User: A glutamate sits just ahead of a run of glycines in a loop of my target, a Killer toxin Kp4 domain-containing protein, and my nanobody design faces it.

Target: MKPTTILTALALGLTTPLALAKNCNGSLHYCGRGLLNKGNYYDQIVTALSEKGQTVDDIHIHESLFYCKSNGDITFQSYCAAGCEGGGAGNSDYCG

Starting nanobody: QGQLVESGGGLVQPGGSLRLSCADAGSTFSTSDFGWYRQAPGKERELVARIDDDGFAVYADFVKGRFTISRDNAKSTLYLQMNSLKPEDTAMYYCAKTEDYTGGPSTRYWGQGTRVTVSA

Structure prediction before any mutation:
Amino acid sequence: MKPTTILTALALGLTTPLALAKNCNGSLHYCGRGLLNKGNYYDQIVTALSEKGQTVDDIHIHESLFYCKSNGDITFQSYCAAGCEGGGAGNSDYCG
Amino acid sequence: QGQLVESGGGLVQPGGSLRLSCADAGSTFSTSDFGWYRQAPGKERELVARIDDDGFAVYADFVKGRFTISRDNAKSTLYLQMNSLKPEDTAMYYCAKTEDYTGGPSTRYWGQGTRVTVSA
Repeated sequence: MKPTTILTALALGLTTPLALAKNCNGSLHYCGRGLLNKGNYYDQIVTALSEKGQTVDDIHIHESLFYCKSNGDITFQSYCAAGCEGGGAGNSDYCG
Repeated sequence: QGQLVESGGGLVQPGGSLRLSCADAGSTFSTSDFGWYRQAPGKERELVARIDDDGFAVYADFVKGRFTISRDNAKSTLYLQMNSLKPEDTAMYYCAKTEDYTGGPSTRYWGQGTRVTVSA
């Protein structure tokens, strides 16, 4: 565990030890906007969008709905053309 | 709820501009997220642009730099500047307010809409 790691991690945005940065609750759905506020999900969101052939831009990153698996990883569910809305603490988010 | 009032719609020629306004008479403007949405005849409502309480904005792909969402917290008013308008932009335009800033259920409030017609 090297201090130099923090330099590289800092360049990628102050990554708290990435191995433990899992924040979403399994079986819930999350807006991308909500995942970004919850933790270090940007790269995973981009990957999930790309793998499903979605446009990777700010609106798809923020306004898509993702499923949180039991291991804390996410999968793309849908782009919310009418916006993605927060469901509140303990509840799934949803497309408007 | 009649707290959101849109204005600024109208008939405009292709290539023209309009500025839509959405006045919020409620007390939560500065802490709320806002969006502009549109619904063309026979189509589902779709997000045009969204702006959060910090001023970060996202835009639908079809906007392609032609529209700008903005907010004026002092006047409790949301704006959509629409430039280079095309016939396919013809729709009812709605503003919506989302009060989701502290872990509770999200509630979205709608205005009644303002009509934009782009035709020669």

How do they meet?

Expert: Every structure and outcome here is computed by a predictive model, with no measurement of binding behind it. Numbering runs sequentially along each chain, not by an antibody scheme.

That glutamate is the target's E85, and it forms salt bridges with the binder's R50 and R108. The binder's L47, F56 and V58 lie against a helical stretch of the target spanning D58 to E63, while its S106 rests on the target's G86.

User: In CDR2, R50 also pairs with the target's E63, hydrogen-bonds to its C84 backbone and sits near its like-charged R33. What does R50I do?

Expert: It is predicted to bind far worse, and the binder can no longer be placed reliably. Isoleucine cannot form salt bridges, so it probably leaves the glutamates short of a partner. The starting sequence remains the working design.

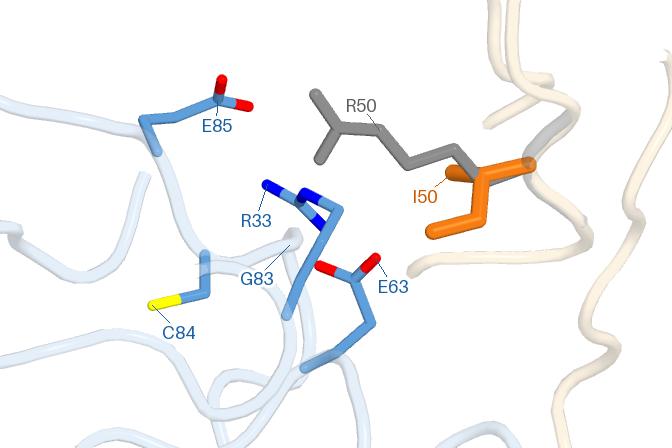
R50I is laid onto the earlier pose, with the old side chain gray, the new one orange, and target residues R33, E63, C84 and E85 blue. Throughout, dashed lines are the polar contacts of just the one model drawn; the text follows the consensus of the predictions, so the two can differ.

User: F56, also in CDR2, lies against the target's D58 and H62. How does F56E fare?

Expert: This replacement is predicted to impair binding and is dropped. The pose is too uncertain to show contacts, but losing the ring and putting an acid near D58 could both hurt.

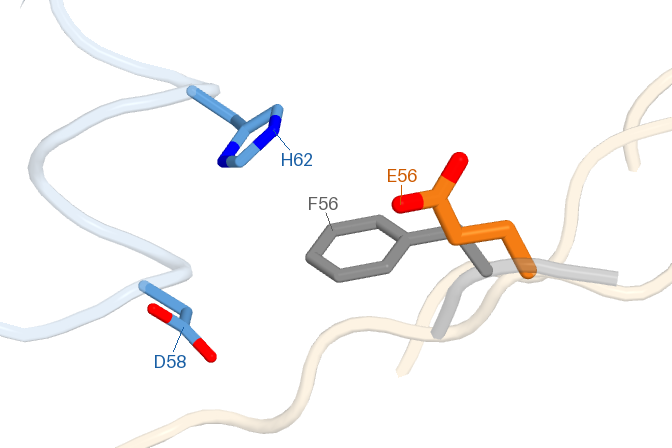
F56E is shown with target residues D58 and H62.

User: What about R50L, at the arginine that pairs with the target's E63 and E85?

Expert: It is predicted to bind worse, so R50 stays. No dependable pose emerges. The loss is smaller than with isoleucine, but the likely cause is the same: a hydrocarbon side chain offers the glutamates no charge.

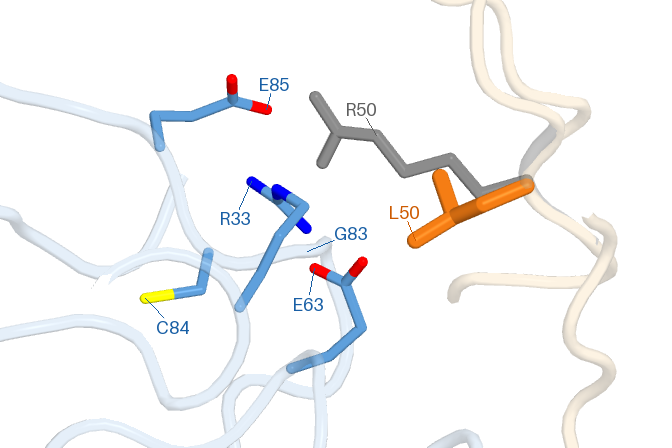
R50L is laid onto the earlier pose beside target residues R33, E63, C84 and E85.

User: In CDR3, G104 just grazes the target's G88. What happens with G104L?

Expert: It is predicted to improve binding and joins the working design. Leucine only brushes the target's G88 and A89, but the binder's S106 gains a hydrogen bond to the target's G86 backbone. Leucine is less flexible than glycine, so it may help settle CDR3 against the target loop.

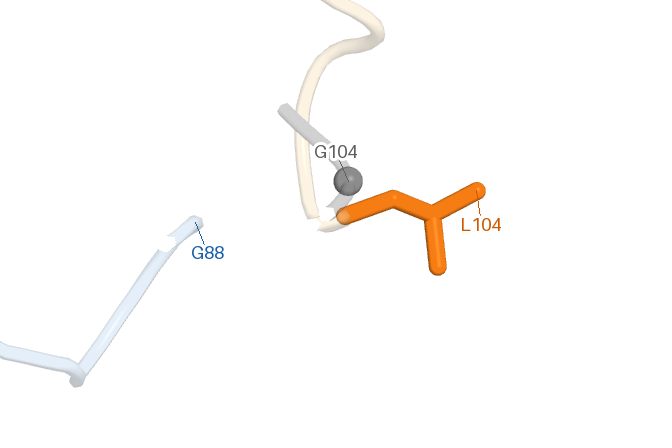
G104L is shown with target residue G88.

User: And F56N, replacing the ring that meets the target's D58 and H62?

Expert: That variant is predicted to bind worse and is set aside. N56 makes no lasting contact, although the binder's Y37 now rests on the target's A82. A short polar amide probably cannot cover the surface the ring did.

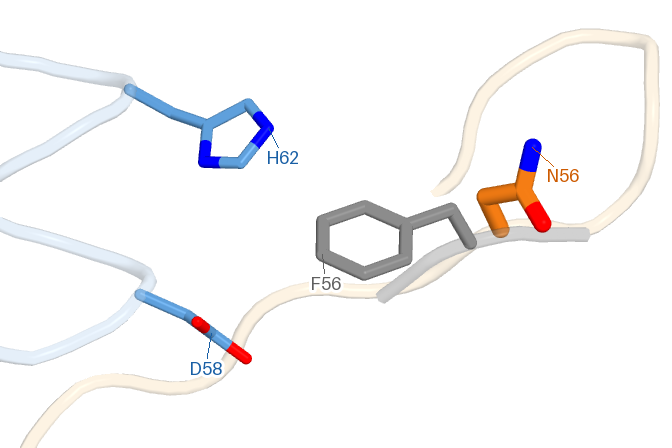
F56N is shown with target residues D58 and H62.

User: In the working design, R50 touches the target's R33 while bridging to its E63 and E85. What does R50E do?

Expert: Reversing the charge is predicted to impair binding severely, so it is not kept. The placement is uncertain, but repulsion from E63 and E85 plausibly outweighs any attraction to R33.

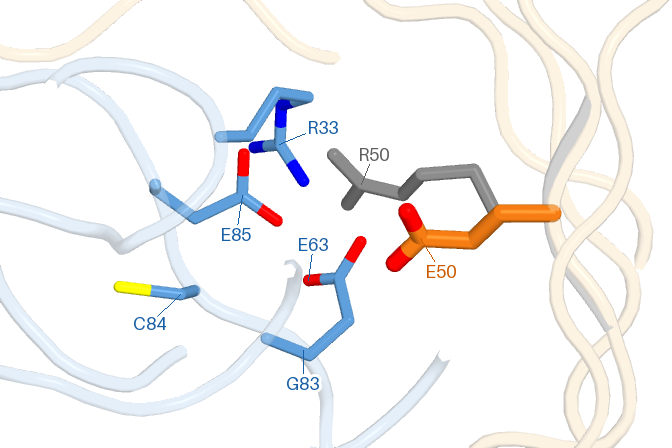
R50E is laid onto the earlier pose beside target residues R33, E63 and E85.

User: How does F56L do at the spot facing the target's D58 and H62?

Expert: It is predicted to bind worse, and F56 stays. Leucine skims H62 and no longer meets D58, which suggests that hydrophobicity alone cannot stand in for a broad, flat ring.

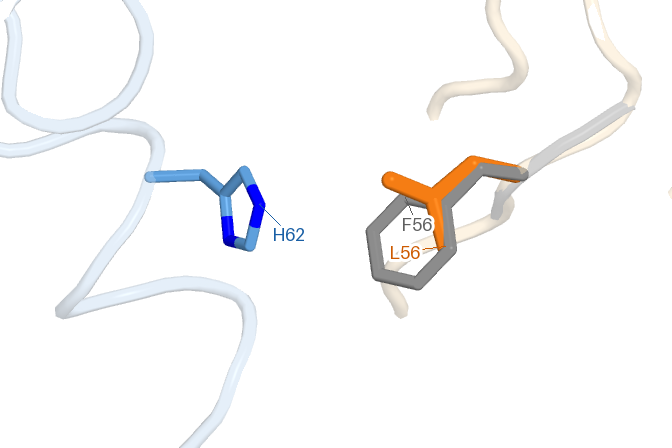
F56L is shown near target residue H62, with the old binder laid onto the new pose.

User: T31 in CDR1 has no stable contact with the target. What about T31S?

Expert: Predicted binding is essentially unchanged, and the working design keeps T31. Serine makes no lasting contact either, so the lost methyl group seems to matter little.

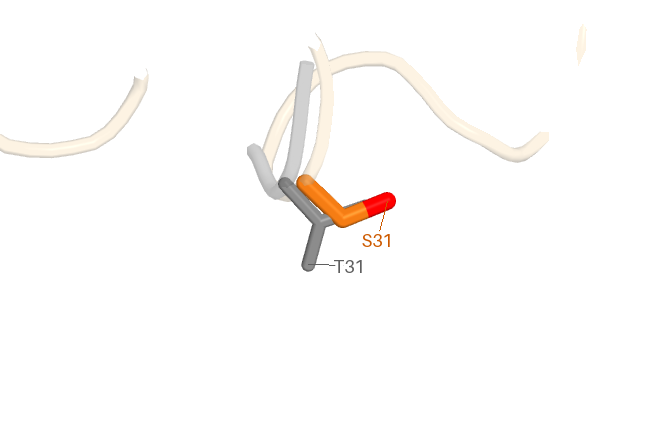
T31S is shown with no target residue close enough to draw.

User: P105 in CDR3 rests on the target's G87. What comes of P105T?

Expert: This step is predicted to impair binding and is discarded. Threonine only grazes the target's G86, and the binder's F56 loses its contact with the target's D58. Proline's ring may both fit against the glycine and restrain CDR3 in a way that keeps the whole binder seated.

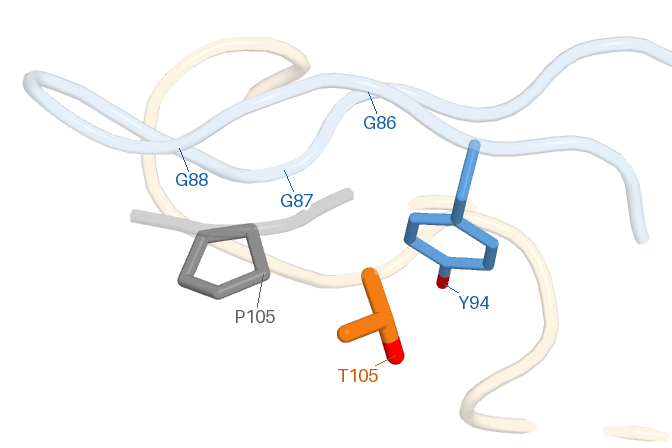
P105T is shown with target residues G86, G87, G88 and Y94.

User: D100, also in CDR3, makes no persistent target contact. How does D100S fare?

Expert: It is predicted to bind better, making the working design D100S+G104L. S100 has no persistent contact either, so the contacts do not explain the gain. Shedding a negative charge near an acidic site is one possibility.

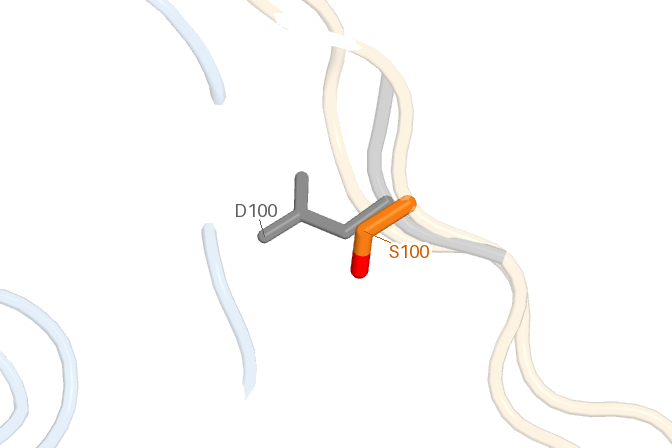
D100S is shown with no target residue close enough to draw.

User: R50 now engages the target's E63, E85 and C84 backbone. What does R50S do?

Expert: The variant is predicted to bind far worse, and R50 is retained. No trustworthy pose results. Serine is polar but short and neutral, and like the other replacements here it lacks the positive charge this spot appears to need.

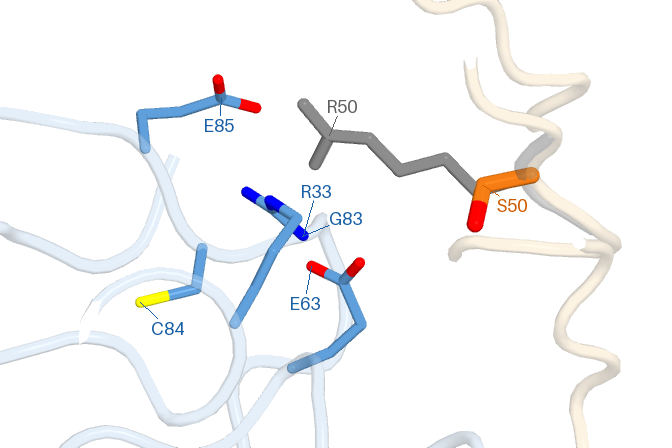
R50S is laid onto the earlier pose beside target residues R33, E63, C84 and E85.

User: The backbone of G103 in CDR3 hydrogen-bonds to that of the target's A89. What about G103T?

Expert: It is predicted to impair binding greatly, so glycine stays. T103 has no stable contact, the binder's P105 leaves the target's G87, and its S106 loses hydrogen bonds to the target's E85 and G86. The binder's Y101 picks up contacts with the target's G34 and G86 and a hydrogen bond to its D93, without making up the loss. Glycine may allow a backbone shape that branched threonine resists, forcing the loop to rearrange.

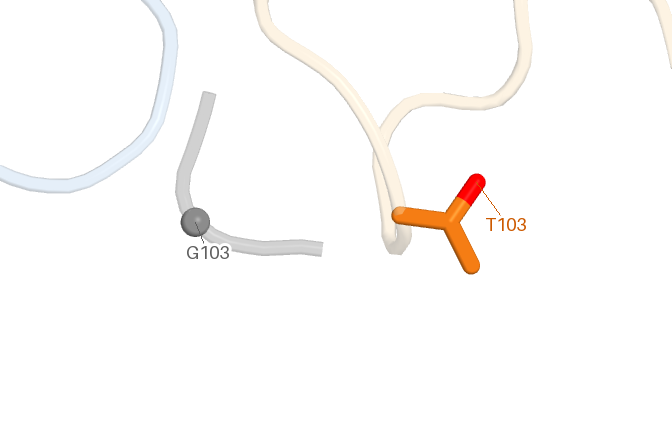
G103T is shown with the old binder laid onto the new pose and no target residue close enough to draw.

User: F34 in CDR1 has no lasting contact with the target. What happens with F34V?

Expert: This replacement is predicted to improve binding, and the working design becomes F34V+D100S+G104L. Valine has no lasting contact either, which leaves the gain unexplained. A smaller side chain might alter the nanobody's internal packing and shift its loops.

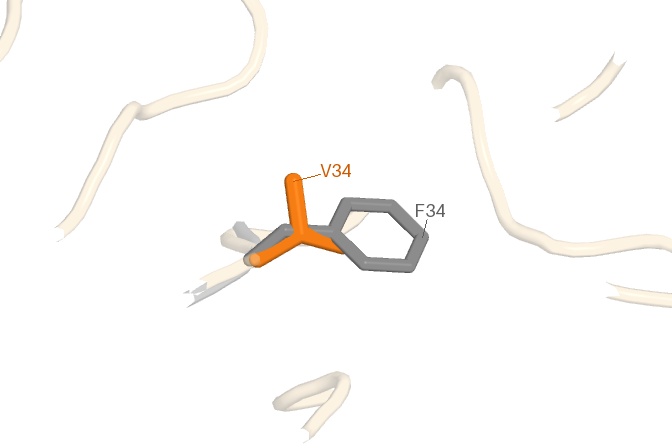
F34V is shown with no target residue close enough to draw.

User: T98 in CDR3 lightly touches the target's E85. And T98S?

Expert: It is predicted to bind about as well as the working design, which keeps T98. Serine does hydrogen-bond to E85, but that may add little at a glutamate already paired with arginines.

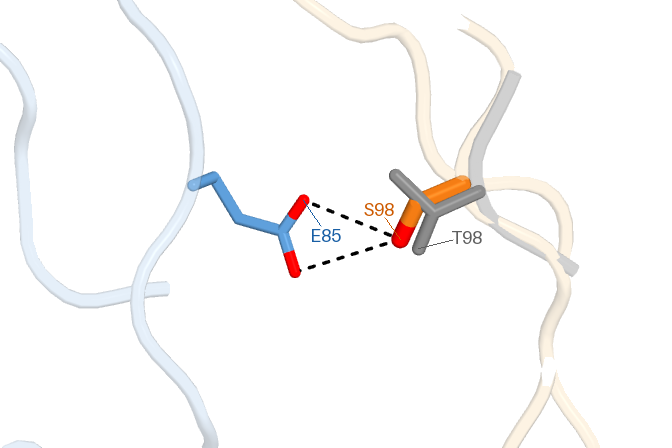
T98S is shown with target residue E85.

User: F56 still lies against the target's D58 and H62. How does F56L fare in the present working design?

Expert: Here too it is predicted to bind worse and is not kept. Leucine now sits against H62 but still misses D58, consistent with the ring being needed to span them.

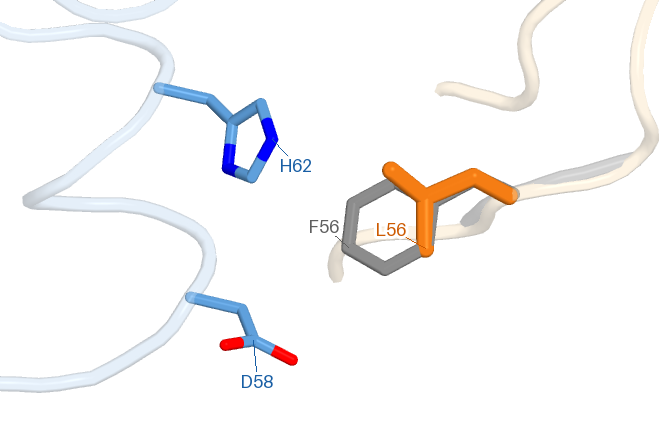
F56L is shown with target residues D58 and H62.

User: S106 in CDR3 hydrogen-bonds to the target's G86 backbone, including through its own backbone. What does S106Q do?

Expert: This step is predicted to impair binding, so S106 stays. Glutamine keeps the hydrogen bonding and also presses against G86, so the contacts do not account for the loss. A longer, more flexible side chain may be costlier to hold in place.

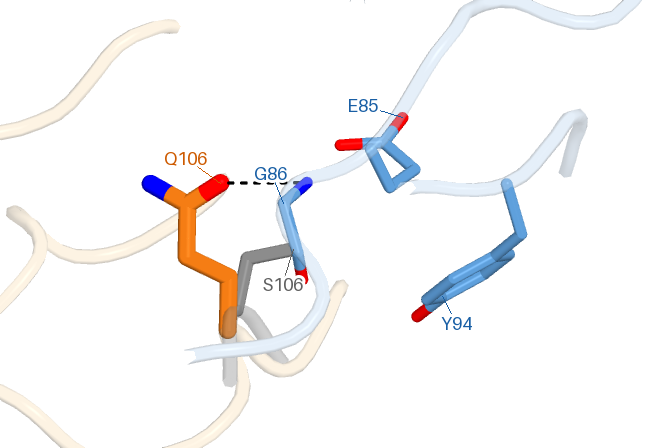
S106Q is shown with target residues E85, G86 and Y94.

User: Which design comes out best overall?

Expert: F34V+D100S+G104L, which is predicted to bind far better than the start and has a confidently modelled interface.

Final design: QGQLVESGGGLVQPGGSLRLSCADAGSTFSTSDVGWYRQAPGKERELVARIDDDGFAVYADFVKGRFTISRDNAKSTLYLQMNSLKPEDTAMYYCAKTESYTGLPSTRYWGQGTRVTVSA

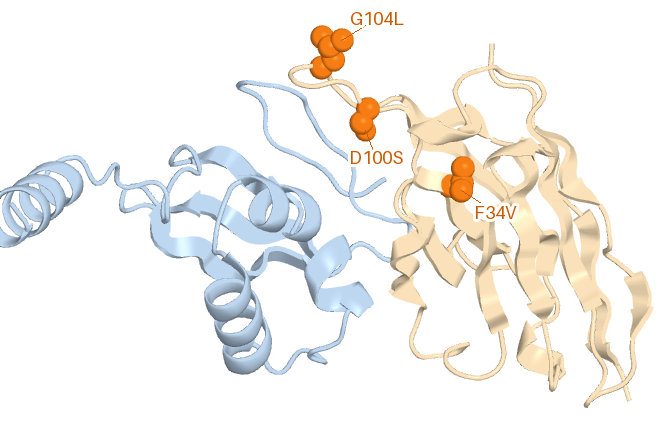
The final complex shows the target in pale blue and the binder in pale orange, with the side chains changed by F34V+D100S+G104L as orange spheres.

User: So what does this target want from a binder?

Expert: The predictions favor positive charge facing its glutamates: the binder's R50 for E63 and E85, and its R108 for E85. In the final model, the binder's D33 also pairs with the target's R33. Against the helical stretch they favor an aromatic ring at binder position 56. The binder's hydrophobic L47 and V58 lie alongside, and its Y37 meets the target's A82, though no step tests these, D33 or R108.

Along the target's glycine-rich loop, they favor a CDR3 that fits backbone to backbone, with glycine at 103, proline at 105 and a small serine at 106. They also favor the binder's V34, S100 and L104, which touch the target little or not at all, so positions outside the main contacts deserve attention. They argue against a neutral or acidic residue at binder position 50, losing the ring at 56, threonine at 103 or 105, and the longer glutamine at 106.